Biochemist: The target is the chalcone isomerase domain-containing protein from Shimia thalassica.

Target sequence: MRKGLLIAALALALPTLGHARPDLERAGLGEAERLGEATIRWLGVPIYEAAVFTPKAQAFEWNAPMALELTYRRGFAKGQLLEATMKEIIRVEGTRNDTPALQTALADCYREVKPGDRVVAVSTSPNRLSLYQNSIRLCDLGFQNIQKRFLGIWLSGDSRIARLGPRLKGQ

Starting minibinder sequence: DDDDFVFLIMILKNFSPPELLAAFAYVFDLLMDAARNGGGESEEEREELERIKEAVKEVAEEKFRDLQ

Here is the predicted structure of the unmutated complex.
Amino acid sequence: MRKGLLIAALALALPTLGHARPDLERAGLGEAERLGEATIRWLGVPIYEAAVFTPKAQAFEWNAPMALELTYRRGFAKGQLLEATMKEIIRVEGTRNDTPALQTALADCYREVKPGDRVVAVSTSPNRLSLYQNSIRLCDLGFQNIQKRFLGIWLSGDSRIARLGPRLKGQ
Amino acid sequence: DDDDFVFLIMILKNFSPPELLAAFAYVFDLLMDAARNGGGESEEEREELERIKEAVKEVAEEKFRDLQ
């Protein structure tokens, strides 16, 4: 009943321009390659696509360099994004001494998103995270374990989308 | 969870009317599947789904009024 829509012929008419990621290379990830991807839905409605990148497609490993790219399918206000982020961080780790500073840094960093916007979080080490929107750097964050604290929203076993973790990690 | 419910309402207000209809159908299907499967779900899970369904409906109705 599902048609194997071999509409691949339509996709084959396009060039191979998506292979290189010079934006991730400039962000310090080197020869970044996609490990995996998934569509994130809320009540069945697609919100964004998520994709994970590592240098040379090295296997996923916490504390190693990685990036998470979100390609939004719809718009959200800055406040909605910040609230969602902080709620998830606090749900997983509780409140810490640096939680107010982290919230302030993210508030200064976040912008509204529109359909089609790409937001990329690049983490080259456990305590560093940089955010980009449409290839423009928004901020560089230095917080203890920020890689796991922030990217864990999508990639840890405590994630609300933990069932998609293997797909995102190419496993 | 009441904090998650408030957040849900904020997200739903960003949905278009067709997306709200799709979300309503999705939740309705979950409720129908729970009923057909003979009660694997808890009373709390069913009650939460009913609250979500009603929230989607209310946001959709508000948007229809704004379009009139």

Structural biologist: The structures and binding effects here are all computed, and would need experiments to confirm them.

Biochemist: Does the binder tolerate Glu19Trp without loss of affinity?

Structural biologist: No, predicted affinity drops. Glu19, in the binder's second helix, rests against target Val45 and forms a salt bridge with target Arg74. The variant has no reliable pose, but exchanging that negative charge for a bulky neutral ring probably costs a useful pairing. The starting sequence remains the working design.

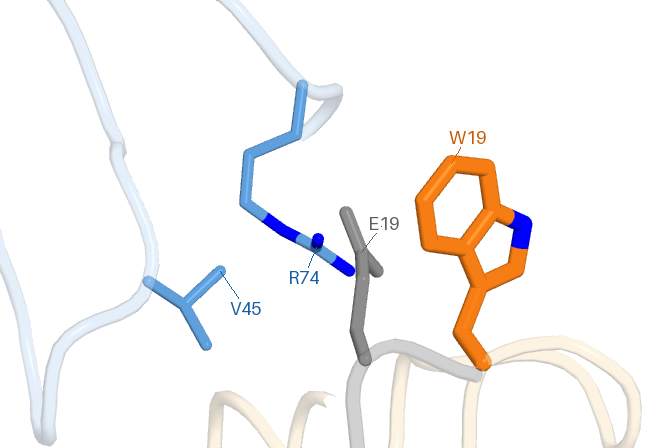
Glu19Trp is laid onto the earlier pose, with the old side chain gray, the new one orange, and target Val45 and Arg74 blue. Throughout, dashed lines are the polar contacts of just the one model drawn; the text follows the consensus of the predictions, so the two can differ.

Biochemist: Weaker or stronger: the binder with Asn14Ser and Glu19Gln?

Structural biologist: Weaker, by prediction. Asn14, in the binder's first helix, makes a backbone hydrogen bond with target Arg74 and also hydrogen-bonds to target Gln80. Serine has less reach, and glutamine cannot keep the salt bridge made by binder Glu19. Either could matter, and the new arrangement is uncertain.

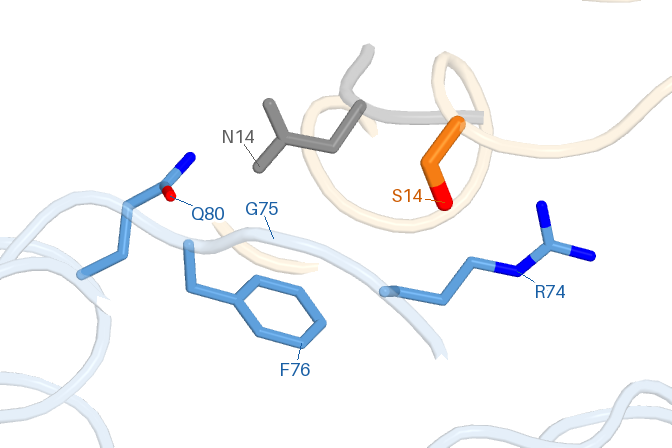
Asn14Ser is shown with target Arg74, Phe76 and Gln80.

Biochemist: What is the net effect on binding of Ser16Lys with Ala23Leu?

Structural biologist: A predicted net loss. Ser16, in a binder loop, only grazes target Arg74, while Ala23 in the second helix sits against target Leu43. Lysine might repel the arginine, or leucine might crowd a snug spot, but there is no dependable pose to check either idea.

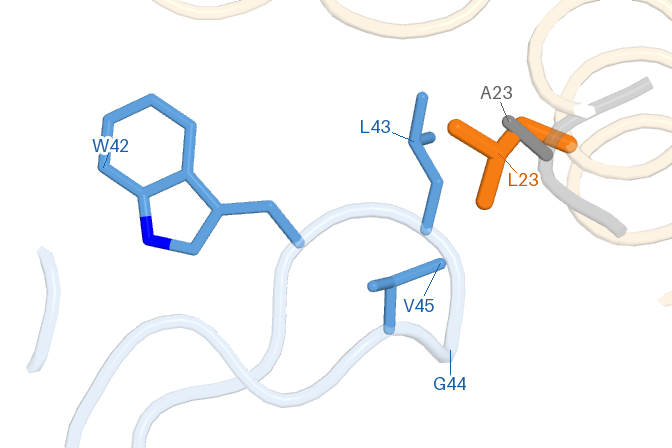
Ala23Leu is shown with target Trp42, Leu43, Gly44 and Val45.

Biochemist: Are Asp3Asn and Phe7Glu tolerated together?

Structural biologist: No, computed affinity falls. In the binder's first helix, Asp3 brushes target Lys87, and Phe7 lies against target Trp42 and Ala84. The variant cannot be placed reliably. A carboxylate seems poorly suited to those nonpolar neighbours, though the charge removed at position 3 may also count.

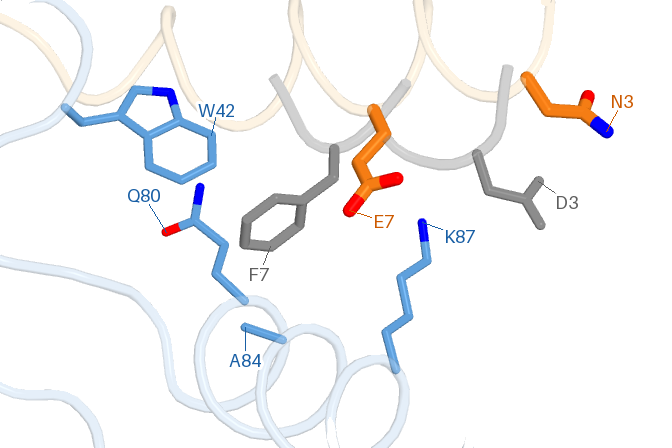
Phe7Glu and Asp3Asn are laid onto the earlier pose beside target Trp42, Gln80, Ala84 and Lys87.

Biochemist: Is the binder weaker or stronger with Leu8Val and Phe15Met?

Structural biologist: Weaker in the model, with no settled pose. Binder Leu8, in the first helix, touches target Leu43, and Phe15, in the following loop, nestles against target Val45, Ile47 and Arg74. Valine is shorter and methionine lacks the flat ring, so either may loosen the packing.

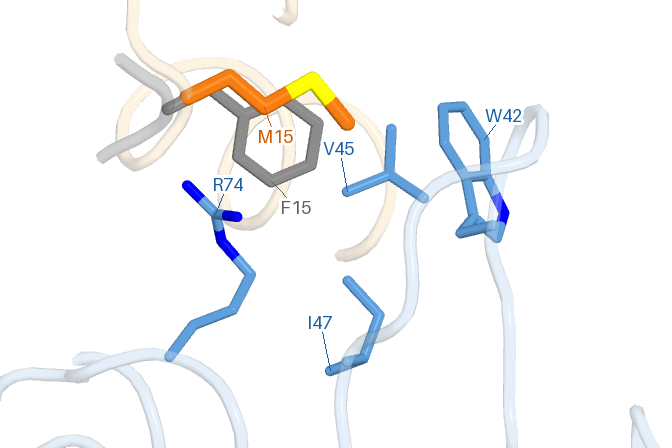
Phe15Met is shown with target Trp42, Val45, Ile47 and Arg74.

Biochemist: What is the net effect of Phe15Leu alone?

Structural biologist: A net loss in predicted binding. Leucine preserves the hydrophobic character, so the patch formed by target Val45, Ile47 and Arg74 apparently needs more than that, perhaps the breadth of the phenyl ring. This is inference, since the variant's placement is unresolved.

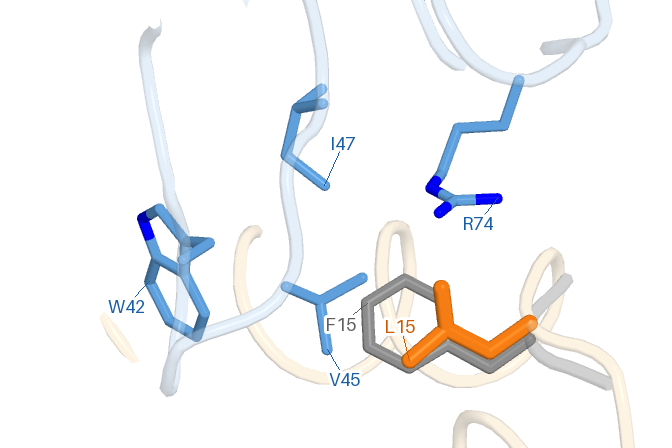
Phe15Leu is shown with target Trp42, Val45, Ile47 and Arg74.

Biochemist: Can the binder take Asp4Val and Asn14Val without losing affinity?

Structural biologist: No, it is expected to lose some. Asp4, early in the binder's first helix, forms a salt bridge with target Arg160, which valine cannot do. Nor can a valine side chain replace the hydrogen bond from binder Asn14 to target Gln80. No trustworthy pose emerges, and the effects cannot be separated.

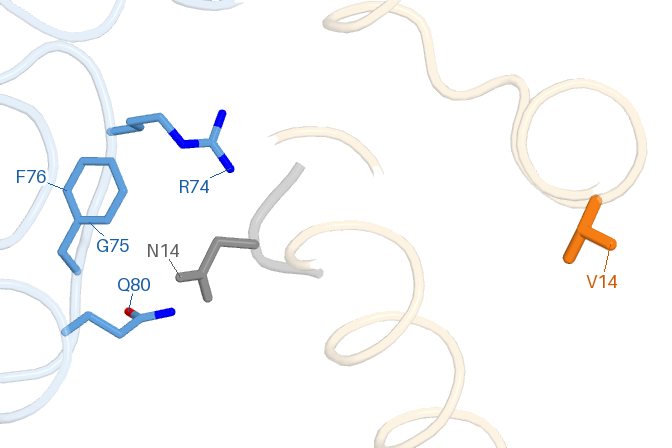
Asn14Val is laid onto the earlier pose near target Arg74, Phe76 and Gln80.

Biochemist: Weaker or stronger with Asp4Glu?

Structural biologist: Neither, as predicted binding is about the same. Glutamate keeps the negative charge and might still reach target Arg160, although the pose is too uncertain to show that the bridge survives. The mutation is not carried forward.

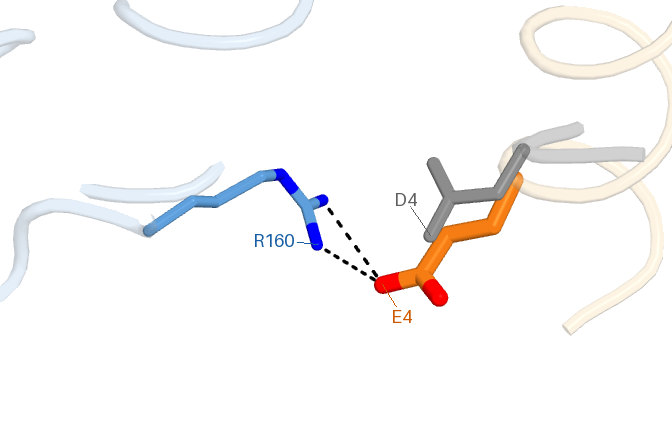
Asp4Glu is shown with target Arg160.

Biochemist: What does Glu19Leu do to binding overall?

Structural biologist: It gives a computed net loss, without a clear pose. Leucine could in principle sit against target Val45, but offers no charge to target Arg74. Tryptophan, glutamine and leucine all remove the acid here and all appear in poorer variants, which suggests that the salt bridge matters.

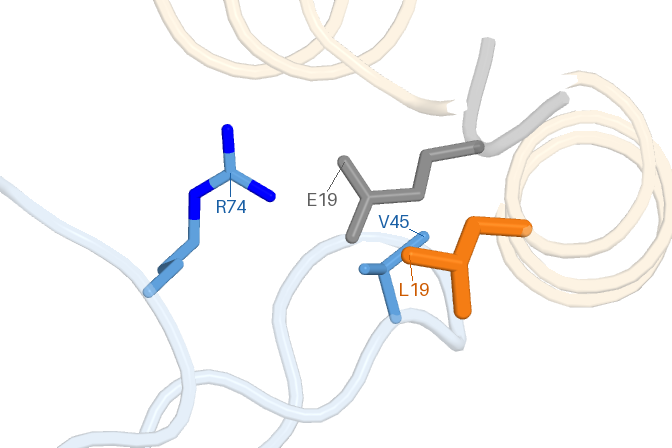
Glu19Leu is laid onto the earlier pose beside target Val45 and Arg74.

Biochemist: Is Asp3Glu with Val27Phe tolerated?

Structural biologist: No, modelled affinity declines. Binder Asp3 has only a glancing contact with target Lys87, and Val27, in the binder's second helix, meets target Leu43. Phenylalanine may be too large there, but paired mutations and a doubtful pose leave the cause open. The working design is still the starting sequence.

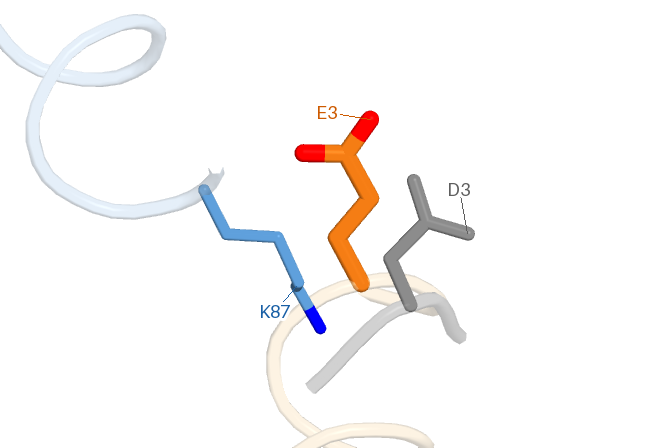
Asp3Glu is shown with target Lys87.

Biochemist: Weaker or stronger: the binder with Val6Arg?

Structural biologist: Much stronger, by prediction. Val6, in the binder's first helix, has no consistent contact with the target, whereas the long, positive arginine forms a salt bridge with target Glu83. Binder Asp3 also gains a salt bridge to target Lys87, and binder Phe7 settles against that same lysine, while binder Leu8 and Val27 lose contact with target Leu43. The gain plausibly comes from better charge pairing along the target's helix. This variant becomes the working design.

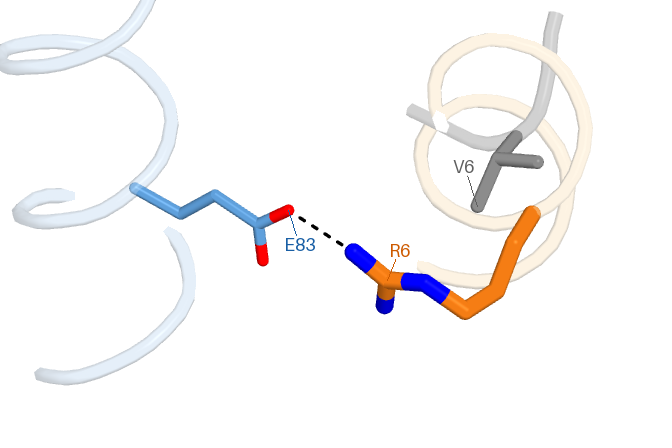
Val6Arg is shown with target Glu83.

Biochemist: What is the net effect of adding Met32Ala to the working design?

Structural biologist: Essentially none is predicted. Neither methionine nor alanine at this position in the binder's second helix keeps steady contact with the target, which probably explains the indifference. Methionine stays.

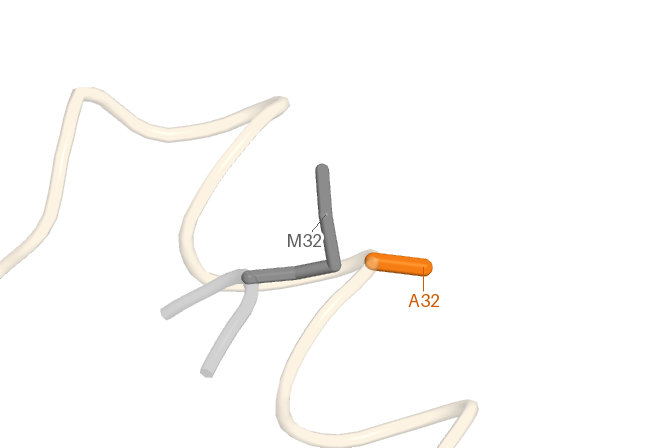
Met32Ala is shown with no target residue close enough to draw.

Biochemist: Are Phe7Gln and Met10Val tolerated without loss of affinity?

Structural biologist: No, predicted affinity falls sharply. Binder Phe7 now lies across target Glu83, Ala84 and Lys87. Binder Met10, a helical turn along, touches target Gln80 and makes a backbone hydrogen bond with it. Both mutations reduce nonpolar surface, which could undermine packing on the target's helix, though no reliable pose shows this. Neither is kept.

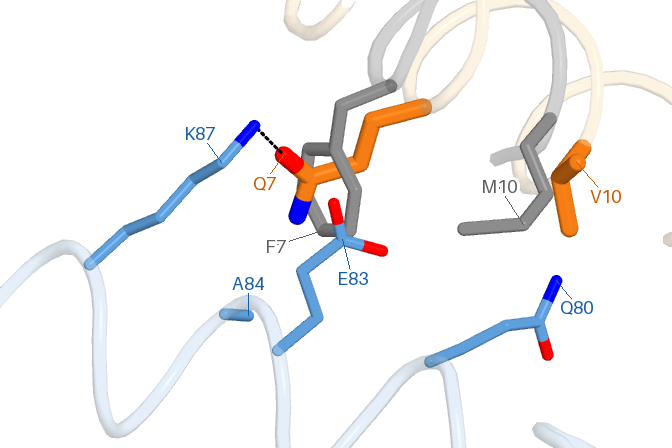
Phe7Gln and Met10Val are shown with target Gln80, Glu83, Ala84 and Lys87.

Biochemist: Does Tyr26Val make binding weaker or stronger?

Structural biologist: Neither, in the model. Tyr26, in the binder's second helix, covers target Leu43 and Gly44, and valine retains only the leucine contact. The ring and its reach to the glycine therefore seem dispensable, but the working design keeps tyrosine.

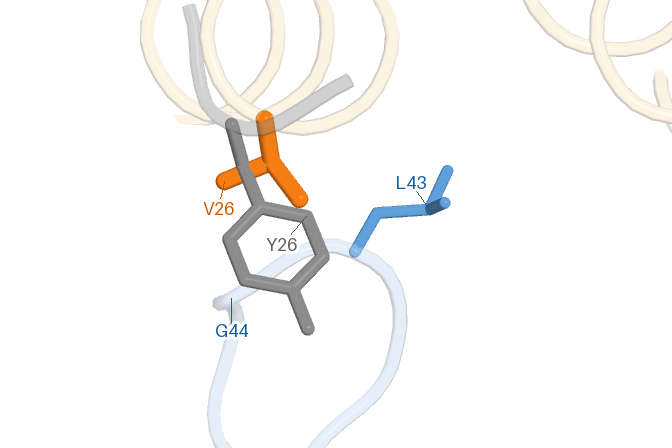
Tyr26Val is shown with target Leu43 and Gly44.

Biochemist: What is the net effect of Asp4Glu with Phe15His?

Structural biologist: A large predicted loss, so neither is adopted. In the working design, binder Asp4 pairs with target Lys87, and binder Phe15 rests on target Val45 and Arg74. The variant's pose is unclear. The more polar histidine is the likelier cause, given the earlier replacements of that phenylalanine, but Asp4Glu alone is only known to be neutral in the predictions for the starting sequence.

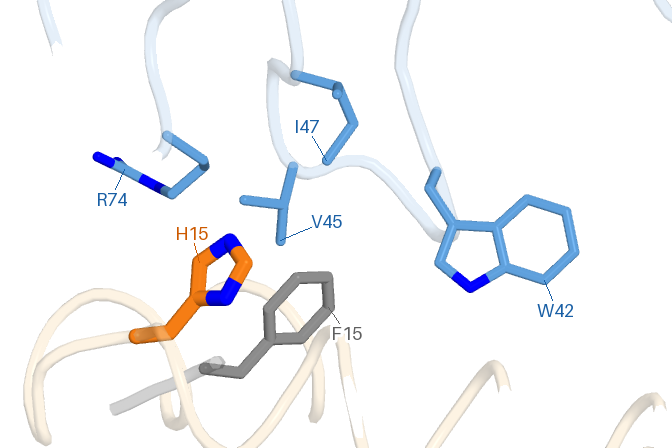
Phe15His is shown with target Trp42, Val45, Ile47 and Arg74.

Biochemist: Does the binder tolerate Met10Val with Asn14Thr?

Structural biologist: Yes, with computed affinity about unchanged. Binder Val10 loses the backbone hydrogen bond to target Gln80 but touches that residue and target Phe76. Binder Thr14 gives up the Gln80 hydrogen bond, keeps the backbone bond, and leans on target Arg74 and Phe76. Binder Asp3 and Val27 gain packing against target Lys87 and Leu43, respectively.

New packing may offset the lost bonds. The result also points toward Phe7Gln as the trouble in the earlier pairing with Met10Val, without proving it. The working design stays as it is.

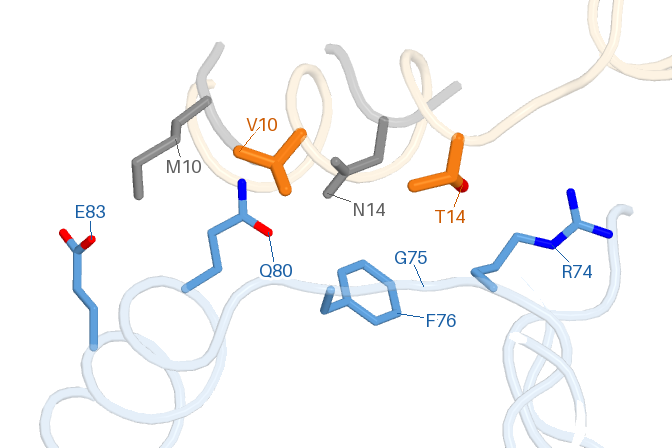
Asn14Thr and Met10Val are shown with target Arg74, Phe76, Gln80 and Glu83.

Biochemist: Weaker or stronger with Asn14Tyr and Ala22Leu?

Structural biologist: Far stronger, according to the prediction. Binder Tyr14 keeps the backbone hydrogen bond with target Arg74, lays its ring against target Phe76 and Gln80, and hydrogen-bonds to target Glu83 and the Gln80 backbone. Position 22, in the binder's second helix, only skims target Leu43 as either alanine or leucine.

Elsewhere, binder Asp3 trades its salt bridge with target Lys87 for bridges to target Arg91 and Arg160. Binder Phe7 exchanges target Ala84 for Glu88, and binder Arg6 loses its bridge to target Glu83. The contacts point to tyrosine, though the mutations arrive together. Both enter the working design.

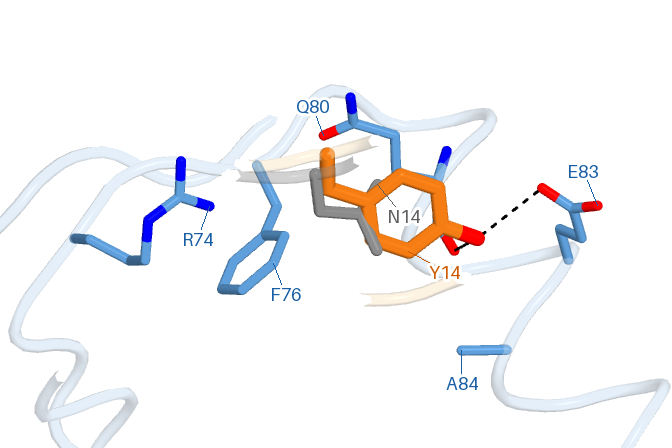
Asn14Tyr is shown near target Arg74, Phe76, Gln80 and Glu83, with the old binder laid onto the new pose.

Biochemist: What is the net effect when the working design takes Tyr14Thr?

Structural biologist: A large loss in predicted binding. Threonine keeps the backbone bond and adds a hydrogen bond to target Arg74, but lacks tyrosine's contacts with target Phe76, Gln80 and Glu83. Binder Asp3 loses its bridges to target Arg91 and Arg160, and binder Phe7 leaves target Glu88. New contacts from binder Asp4, Met10 and Ile11 to target Lys87, Gln80 and Phe76, respectively, apparently fail to compensate. Since binder Leu22 is still present, this isolates the value of tyrosine, which probably lies in combining a broad ring with a far-reaching hydroxyl. Tyrosine stays.

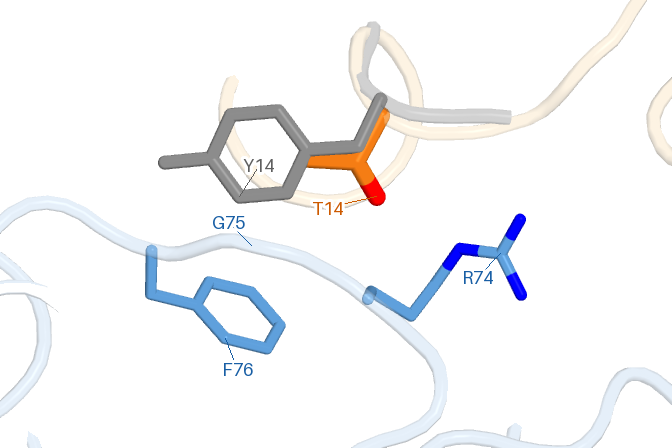
Tyr14Thr is shown near target Arg74, Gly75 and Phe76, with the old binder laid onto the new pose.

Biochemist: Which design comes out best overall?

Structural biologist: The one carrying Val6Arg, Asn14Tyr and Ala22Leu. It is predicted to bind far better than the start, and its interface is modelled with confidence.

Final sequence: DDDDFRFLIMILKYFSPPELLLAFAYVFDLLMDAARNGGGESEEEREELERIKEAVKEVAEEKFRDLQ

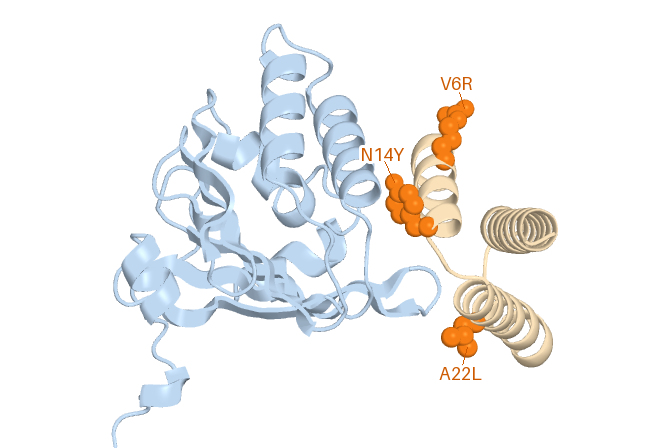
The final complex is shown with the target pale blue, the binder pale orange, and side chains that differ from the start as orange spheres.

Biochemist: So what does this target want from a binder?

Structural biologist: The predictions favor aromatic side chains at binder positions 7, 14 and 15. In the final design, Phe7 meets target Trp42, Glu88 and Arg160, Tyr14 spans target Phe76, Gln80 and Glu83, and Phe15 covers target Val45, Ile47 and Arg74.

Around these, they favor binder acids facing target arginines: Glu19 with Arg74, Asp3 with Arg91 and Arg160, and Asp4 with Arg160. Arginine at binder position 6 brings a large predicted gain, although its salt bridge is absent from the final model, leaving its role there unclear.

Nonpolar packing completes the interface, with binder Met10 against the target's helix and binder Leu8, Ile11, Ala23, Tyr26, Val27 and Ile52 around target Trp42 and Leu43. Valine appears acceptable at binder position 26, and at 10 alongside Thr14. The predictions argue against removing the charge at 19, shrinking Tyr14 to threonine, or giving up the phenyl ring at 15. More tentatively, because the evidence comes from paired mutations, they disfavor polar side chains at 7 and extra bulk at 23 or 27.